# Editing a nanobody against a cherry receptor-like kinase

The target is a putative LRR receptor-like serine/threonine-protein kinase from Prunus yedoensis var. nudiflora.

Target sequence: MEFLGIVCGHQHKRVTVLDLQSRQLKGRLSPHIGNLSFVRTLHLQNNSFSSNIPQEIGHLFRLRKLDLGNSFFSGDIPVNISLCSSLEYLGLVGNNLSGKLPAEIGSLSMLQVLYARTI

Starting nanobody, numbered sequentially along its chain: QVQLVESGGGLVQAGGTLKLSCAASGSSIDNFVLAWYRQAPGKQRELVASILTDGPKNYADSVKGRFTISKDNAENTLYLRMNSLKPEDTAVYYCKALRLYSPSGGSYWGQGTQVTVSS

All structures and binding changes here are computational predictions, not laboratory observations.

## Trial 1

Q: The starting nanobody is the first template. Its Gly105, in the CDR3 loop, only grazes target Gln112 and Val113. What does Gly105Trp do?

A: Computed binding goes down sharply. The model cannot place the variant reliably, so there are no new contacts to inspect, but the indole may be too bulky here.

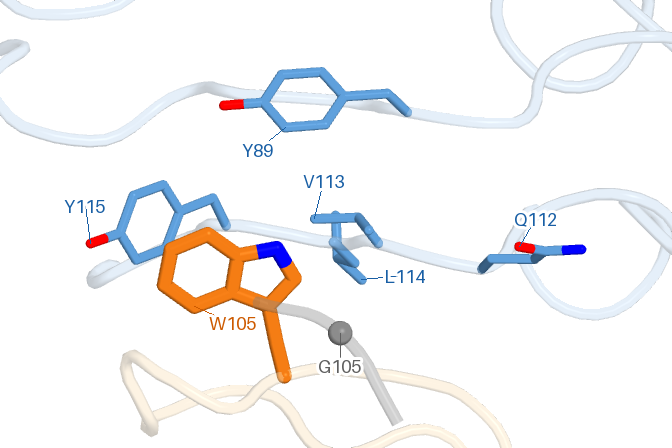
Gly105Trp, with the old residue in gray, the new in orange and target residues, including Gln112 and Val113, in blue. Throughout, dashed lines are the polar contacts of just the one model drawn; some don't hold up in repeat predictions, and the text doesn't count them.

## Trial 2

Q: Binder Gly106 makes a backbone-to-backbone hydrogen bond with target Gln112, and binder Ser107 rests against that same residue. How does Gly106Gln + Ser107Gly fare?

A: The pair is expected to reduce affinity greatly. No dependable complex emerges. The backbone bond may need glycine's flexibility, though losing the serine could also matter.

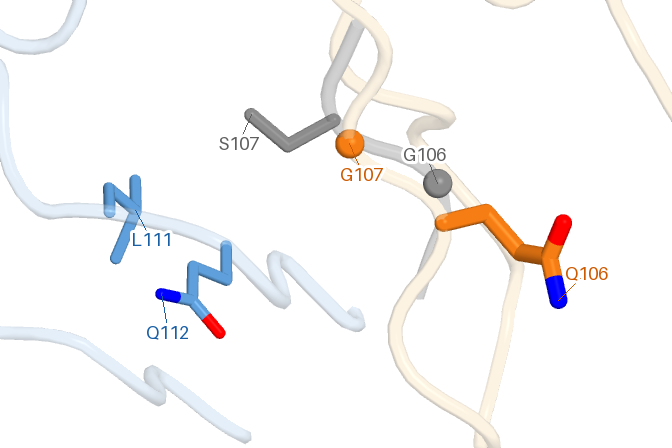
Gly106Gln + Ser107Gly beside target Leu111 and Gln112.

## Trial 3

Q: Binder Tyr101 lies against target Ala116 and Arg117 and hydrogen-bonds to Thr118, while binder Ser102 skims target residues 113 to 115. What follows from Tyr101Arg + Ser102His?

A: The result is a predicted loss, with the binding mode uncertain. A positive charge near target Arg117 is one possible cause.

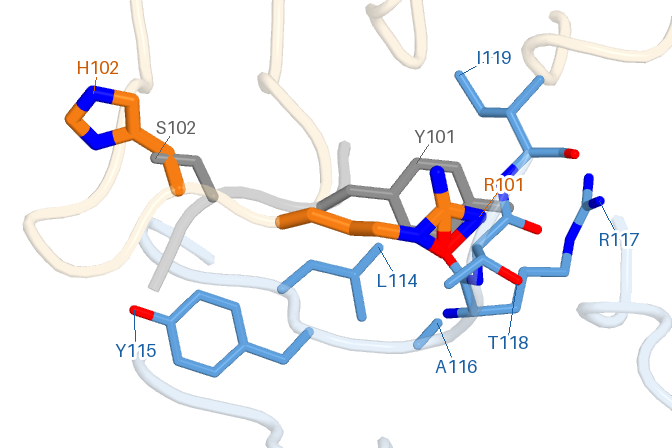
Tyr101Arg + Ser102His along target Leu114 through Ile119.

## Trial 4

Q: Asn58Ser + Gly106Asp alters a CDR2 contact with target Ala103 and the glycine bonded to target Gln112. Which way does binding move?

A: By the model, this variant is far less likely to bind. Its placement is unresolved. Replacing the glycine is again a suspect, but neither edit is tested alone.

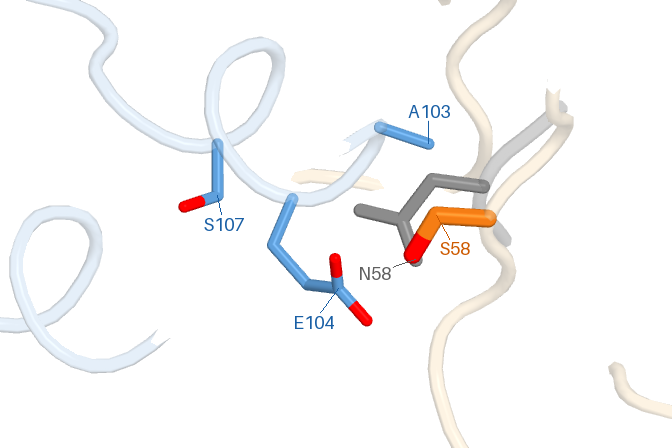
Asn58Ser near target Ala103, Glu104 and Ser107.

## Trial 5

Q: In CDR3, Leu98 nestles against target Leu111, Gln112 and Leu114, and Gly105 brushes target Gln112 and Val113. What about Leu98Pro + Gly105Phe?

A: These edits are predicted to impair binding severely, leaving no trustworthy arrangement. Proline may distort the backbone at a hydrophobic contact, and phenylalanine may crowd its surroundings.

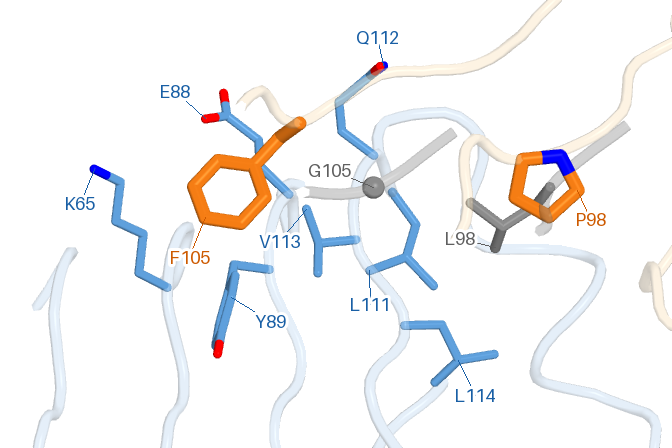
Leu98Pro + Gly105Phe overlaid on the template's pose, near target Leu111 through Leu114.

## Trial 6

Q: Binder Asn58 touches target Ala103, and binder Pro103 leans on target Tyr115. What does Asn58Tyr + Pro103Leu bring?

A: Computed binding is about level, so the template stays. The new tyrosine reaches target Ala103 and Glu104, and the leucine keeps the Tyr115 contact, but binder Ser50 loses touch with target Gly106. These small shifts may cancel.

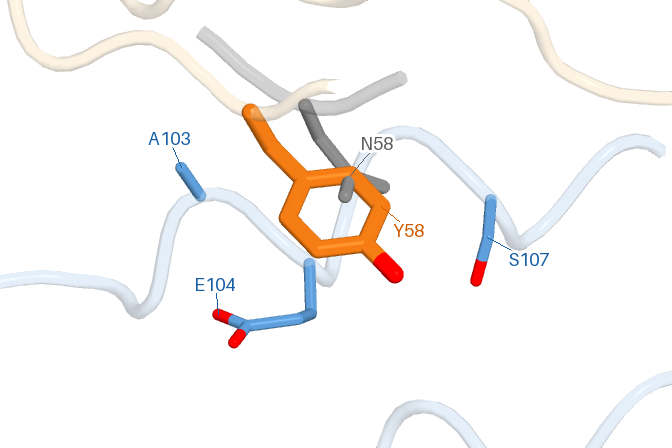
Asn58Tyr with target Ala103, Glu104 and Ser107.

## Trial 7

Q: Binder Leu100 meets target Leu101 and Leu114, while binder Tyr101 engages target Ala116 through Thr118. How does Leu100Asn + Tyr101Ser compare?

A: Predicted affinity hardly moves, and the edits are not kept. The asparagine retains only target Leu114, with which the serine forms a backbone-to-backbone hydrogen bond. That bond may offset the lost packing.

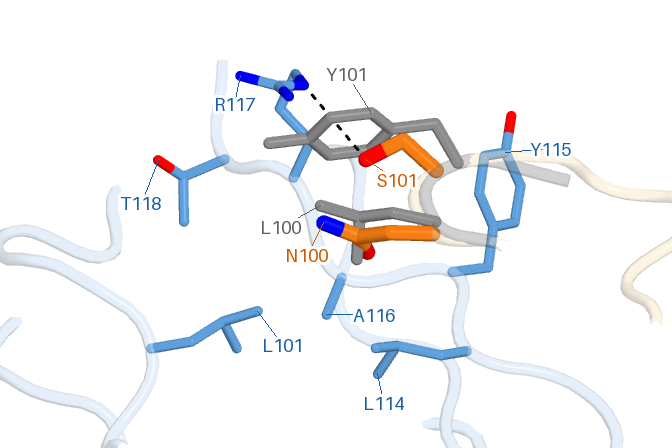
Leu100Asn + Tyr101Ser facing target Leu101 and Leu114 through Thr118.

## Trial 8

Q: Pro103Arg + Gly105Ser replaces the proline on target Tyr115 and the glycine grazing target Gln112 and Val113. What happens?

A: The pair is expected to enhance affinity and becomes the template. Binder Arg103 both lies against Tyr115 and hydrogen-bonds to it, while binder Ser105 hydrogen-bonds to Gln112. Both target side chains have polar ends that plausibly welcome such partners, and serine may fit where aromatic rings do not.

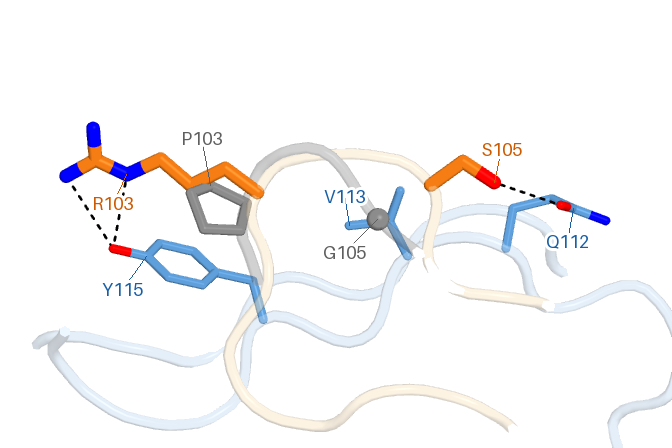
Pro103Arg + Gly105Ser with target Gln112, Val113 and Tyr115.

## Trial 9

Q: Binder Lys57 lightly touches target Ala103, and binder Leu98 sits against target Leu111, Gln112 and Leu114. What is the effect of Lys57Trp + Leu98Tyr?

A: A large predicted loss follows, without a reliable structure for the complex. Tyrosine may be too big or polar for the leucine's site, though the tryptophan could contribute.

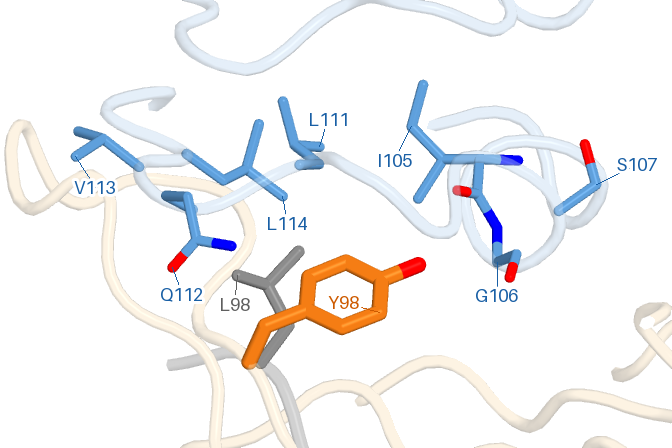
Leu98Tyr overlaid on the template's pose, near target Ile105 and Leu111 through Leu114.

## Trial 10

Q: Binder Asn58 now contacts target Ala103 and Glu104, and binder Gly106 still bonds to target Gln112. Where does Asn58Asp + Gly106Leu lead?

A: Computed binding drops steeply, and the model settles on no clear orientation. Aspartate could repel Glu104, while leucine could disturb the backbone bond.

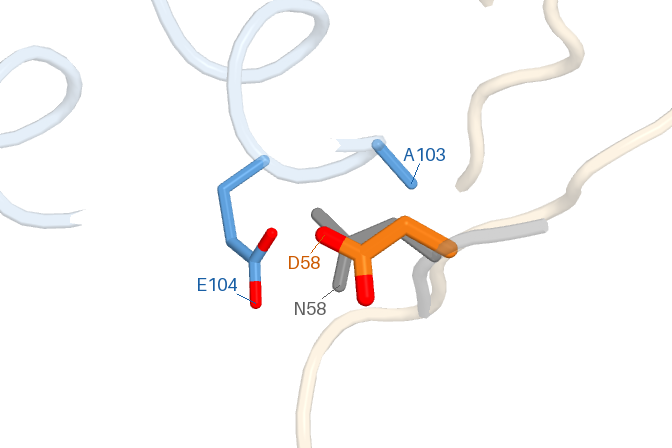
Asn58Asp next to target Ala103 and Glu104.

## Trial 11

Q: Binder Arg103 holds target Tyr115 through packing and a hydrogen bond. What does Arg103Gly do alone?

A: It is predicted to impair binding greatly. Glycine's backbone hydrogen-bonds to Tyr115, but the packing is gone. This suggests that a side chain covering the ring matters, as proline, leucine and arginine all provide. Glycine may also loosen the loop.

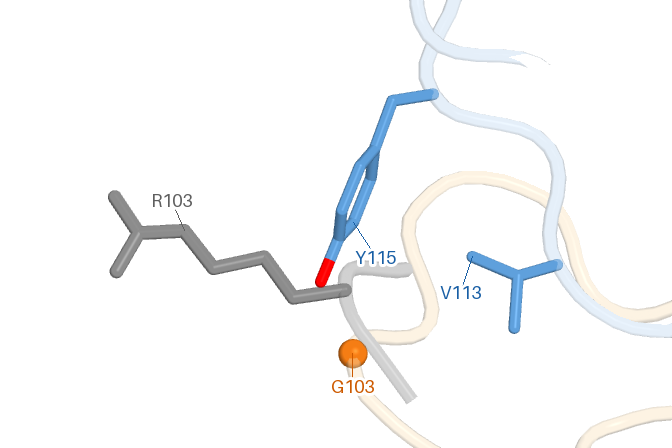
Arg103Gly beside target Val113 and Tyr115.

## Trial 12

Q: Leu98Val shortens the side chain that meets target Leu111, Gln112 and Leu114. How does the model respond?

A: It finds the nanobody much less likely to bind and cannot position it with confidence. This lone edit shows how sensitive position 98 is: leucine's reach and shape seem to matter beyond its hydrophobicity.

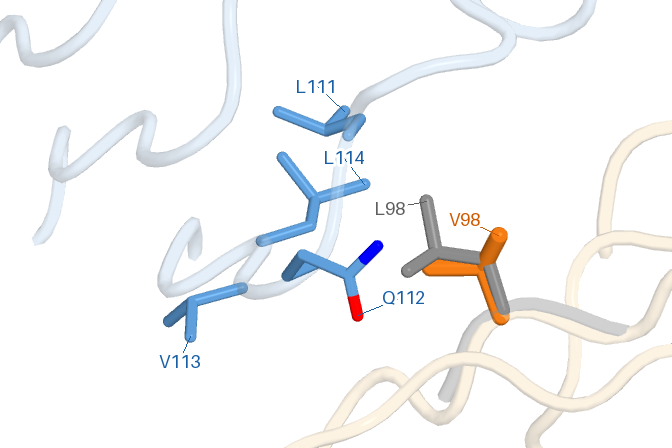
Leu98Val overlaid on the template's pose, with target Leu111 through Leu114.

## Trial 13

Q: Leu100Ile moves the branch point of the side chain touching target Leu101 and Leu114. What comes of it?

A: Computed binding goes up sharply, and the edit joins the template. Binder Ile100 contacts target Leu114, Ala116 and Thr118. With size and hydrophobicity essentially unchanged, a better fit along this strand and the following loop is the likely reason. Isoleucine's preference for an extended backbone may help too.

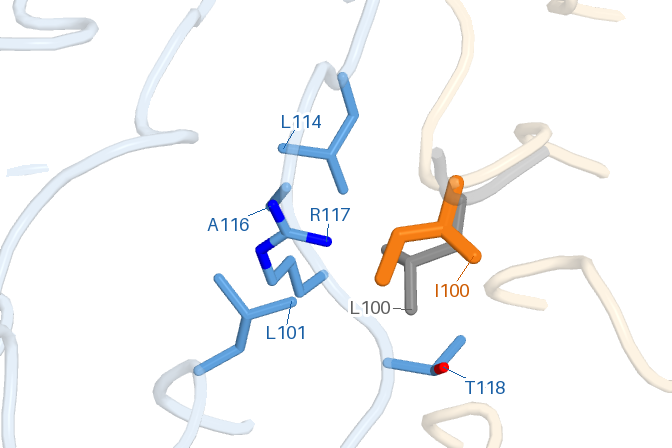
Leu100Ile among target Leu101, Leu114, Ala116 and Thr118.

## Trial 14

Q: Val33, in CDR1, touches target Ile105. Binder Tyr101 now lies against target Val93 and Tyr115 through Arg117, pairs backbones with Leu114 and Ala116, and hydrogen-bonds to Arg117. What about Val33Ala + Tyr101Phe?

A: The pair is expected to reduce affinity substantially, and no credible complex results. Lost packing against Ile105, the missing tyrosine hydroxyl, or both could be responsible.

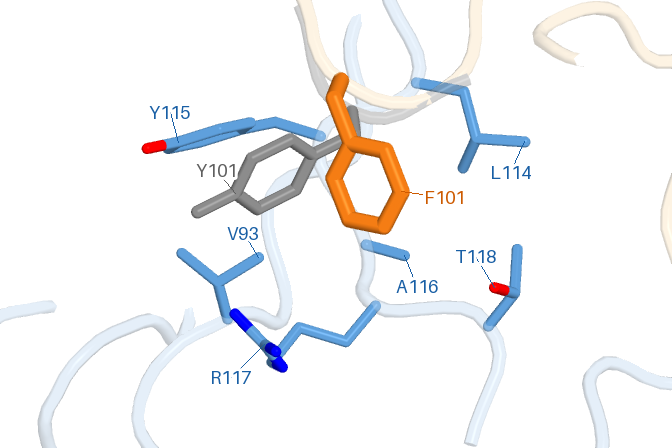
Tyr101Phe near target Val93 and Leu114 through Thr118.

## Trial 15

Q: In CDR2, Leu52 rests on target Leu101 and Ala103, while Gly55 has no lasting contact. How does Leu52Ile + Gly55Asp fare?

A: It brings a predicted gain and is carried forward. The isoleucine keeps the same partners, the aspartate's backbone hydrogen-bonds to target Lys100, and binder Ser102 gains a backbone-to-backbone bond with target Leu114. A negative charge near lysine may help, but the two edits cannot be separated.

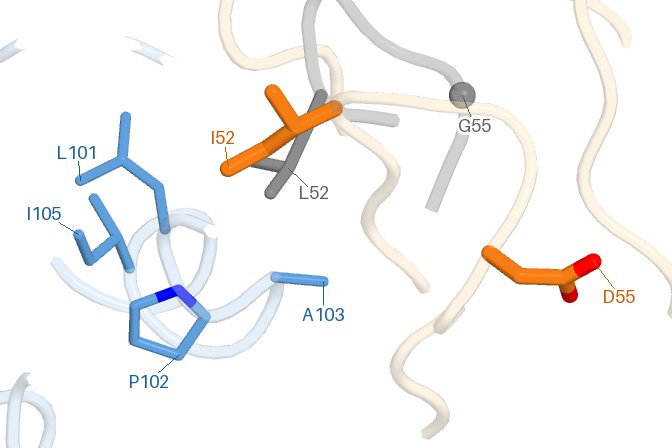
Leu52Ile + Gly55Asp near target Leu101, Pro102 and Ala103.

## Trial 16

Q: Binder Arg99 just brushes target Leu114, and binder Gly106 pairs with the backbone of target Gln112. What does Arg99Ile + Gly106Leu do?

A: Computed binding falls a long way, so the template stands. The bound geometry is uncertain. Every variant replacing Gly106 fares similarly, which suggests a need for glycine, although each carries a second edit.

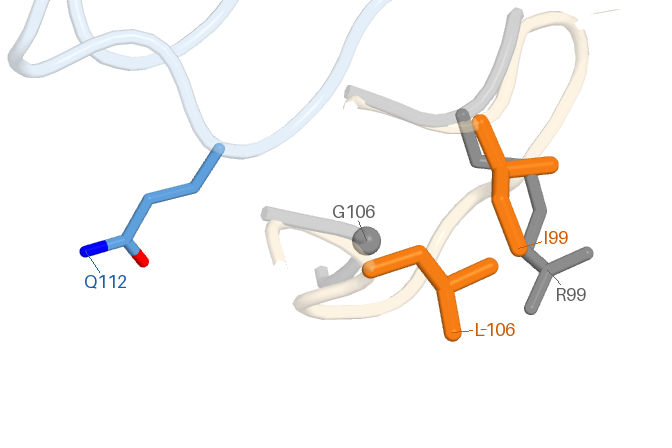
Arg99Ile + Gly106Leu with target Gln112.

## What this target wants from a binder

The best design carries Leu52Ile + Gly55Asp + Leu100Ile + Pro103Arg + Gly105Ser. It is predicted to bind far better than the start, with a confidently modelled interface.

Final sequence: QVQLVESGGGLVQAGGTLKLSCAASGSSIDNFVLAWYRQAPGKQRELVASIITDDPKNYADSVKGRFTISKDNAENTLYLRMNSLKPEDTAVYYCKALRIYSRSSGSYWGQGTQVTVSS

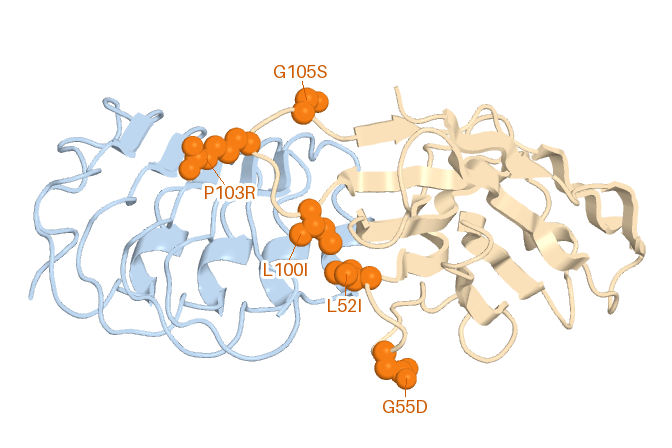
The final complex, with the target pale blue, the binder pale orange and the side chains that differ from the start as orange spheres.

The predictions favor a CDR3 that follows target Leu111 through Thr118, combining backbone hydrogen bonds with closely fitted side chains. On the binder, that means leucine at 98, isoleucine at 100 and a side chain at 103 that covers target Tyr115, best seen as arginine together with serine at 105. Binder Gly106 appears worth keeping. So does Tyr101, although serine there is tolerated alongside Asn100.

Around target Lys100 through Ser109, the predictions favor binder Ile52 with Asp55. Binder Val33, Ser50, Asn58 and Lys96 add contacts there, as do framework Tyr37 and Leu47, though none is tested alone.

The clearest things to avoid in the binder, by the model, are valine at 98, glycine at 103 and tryptophan at 105. Paired edits also caution against replacing Gly106, putting proline or tyrosine at 98, or trimming Val33 and Tyr101 together.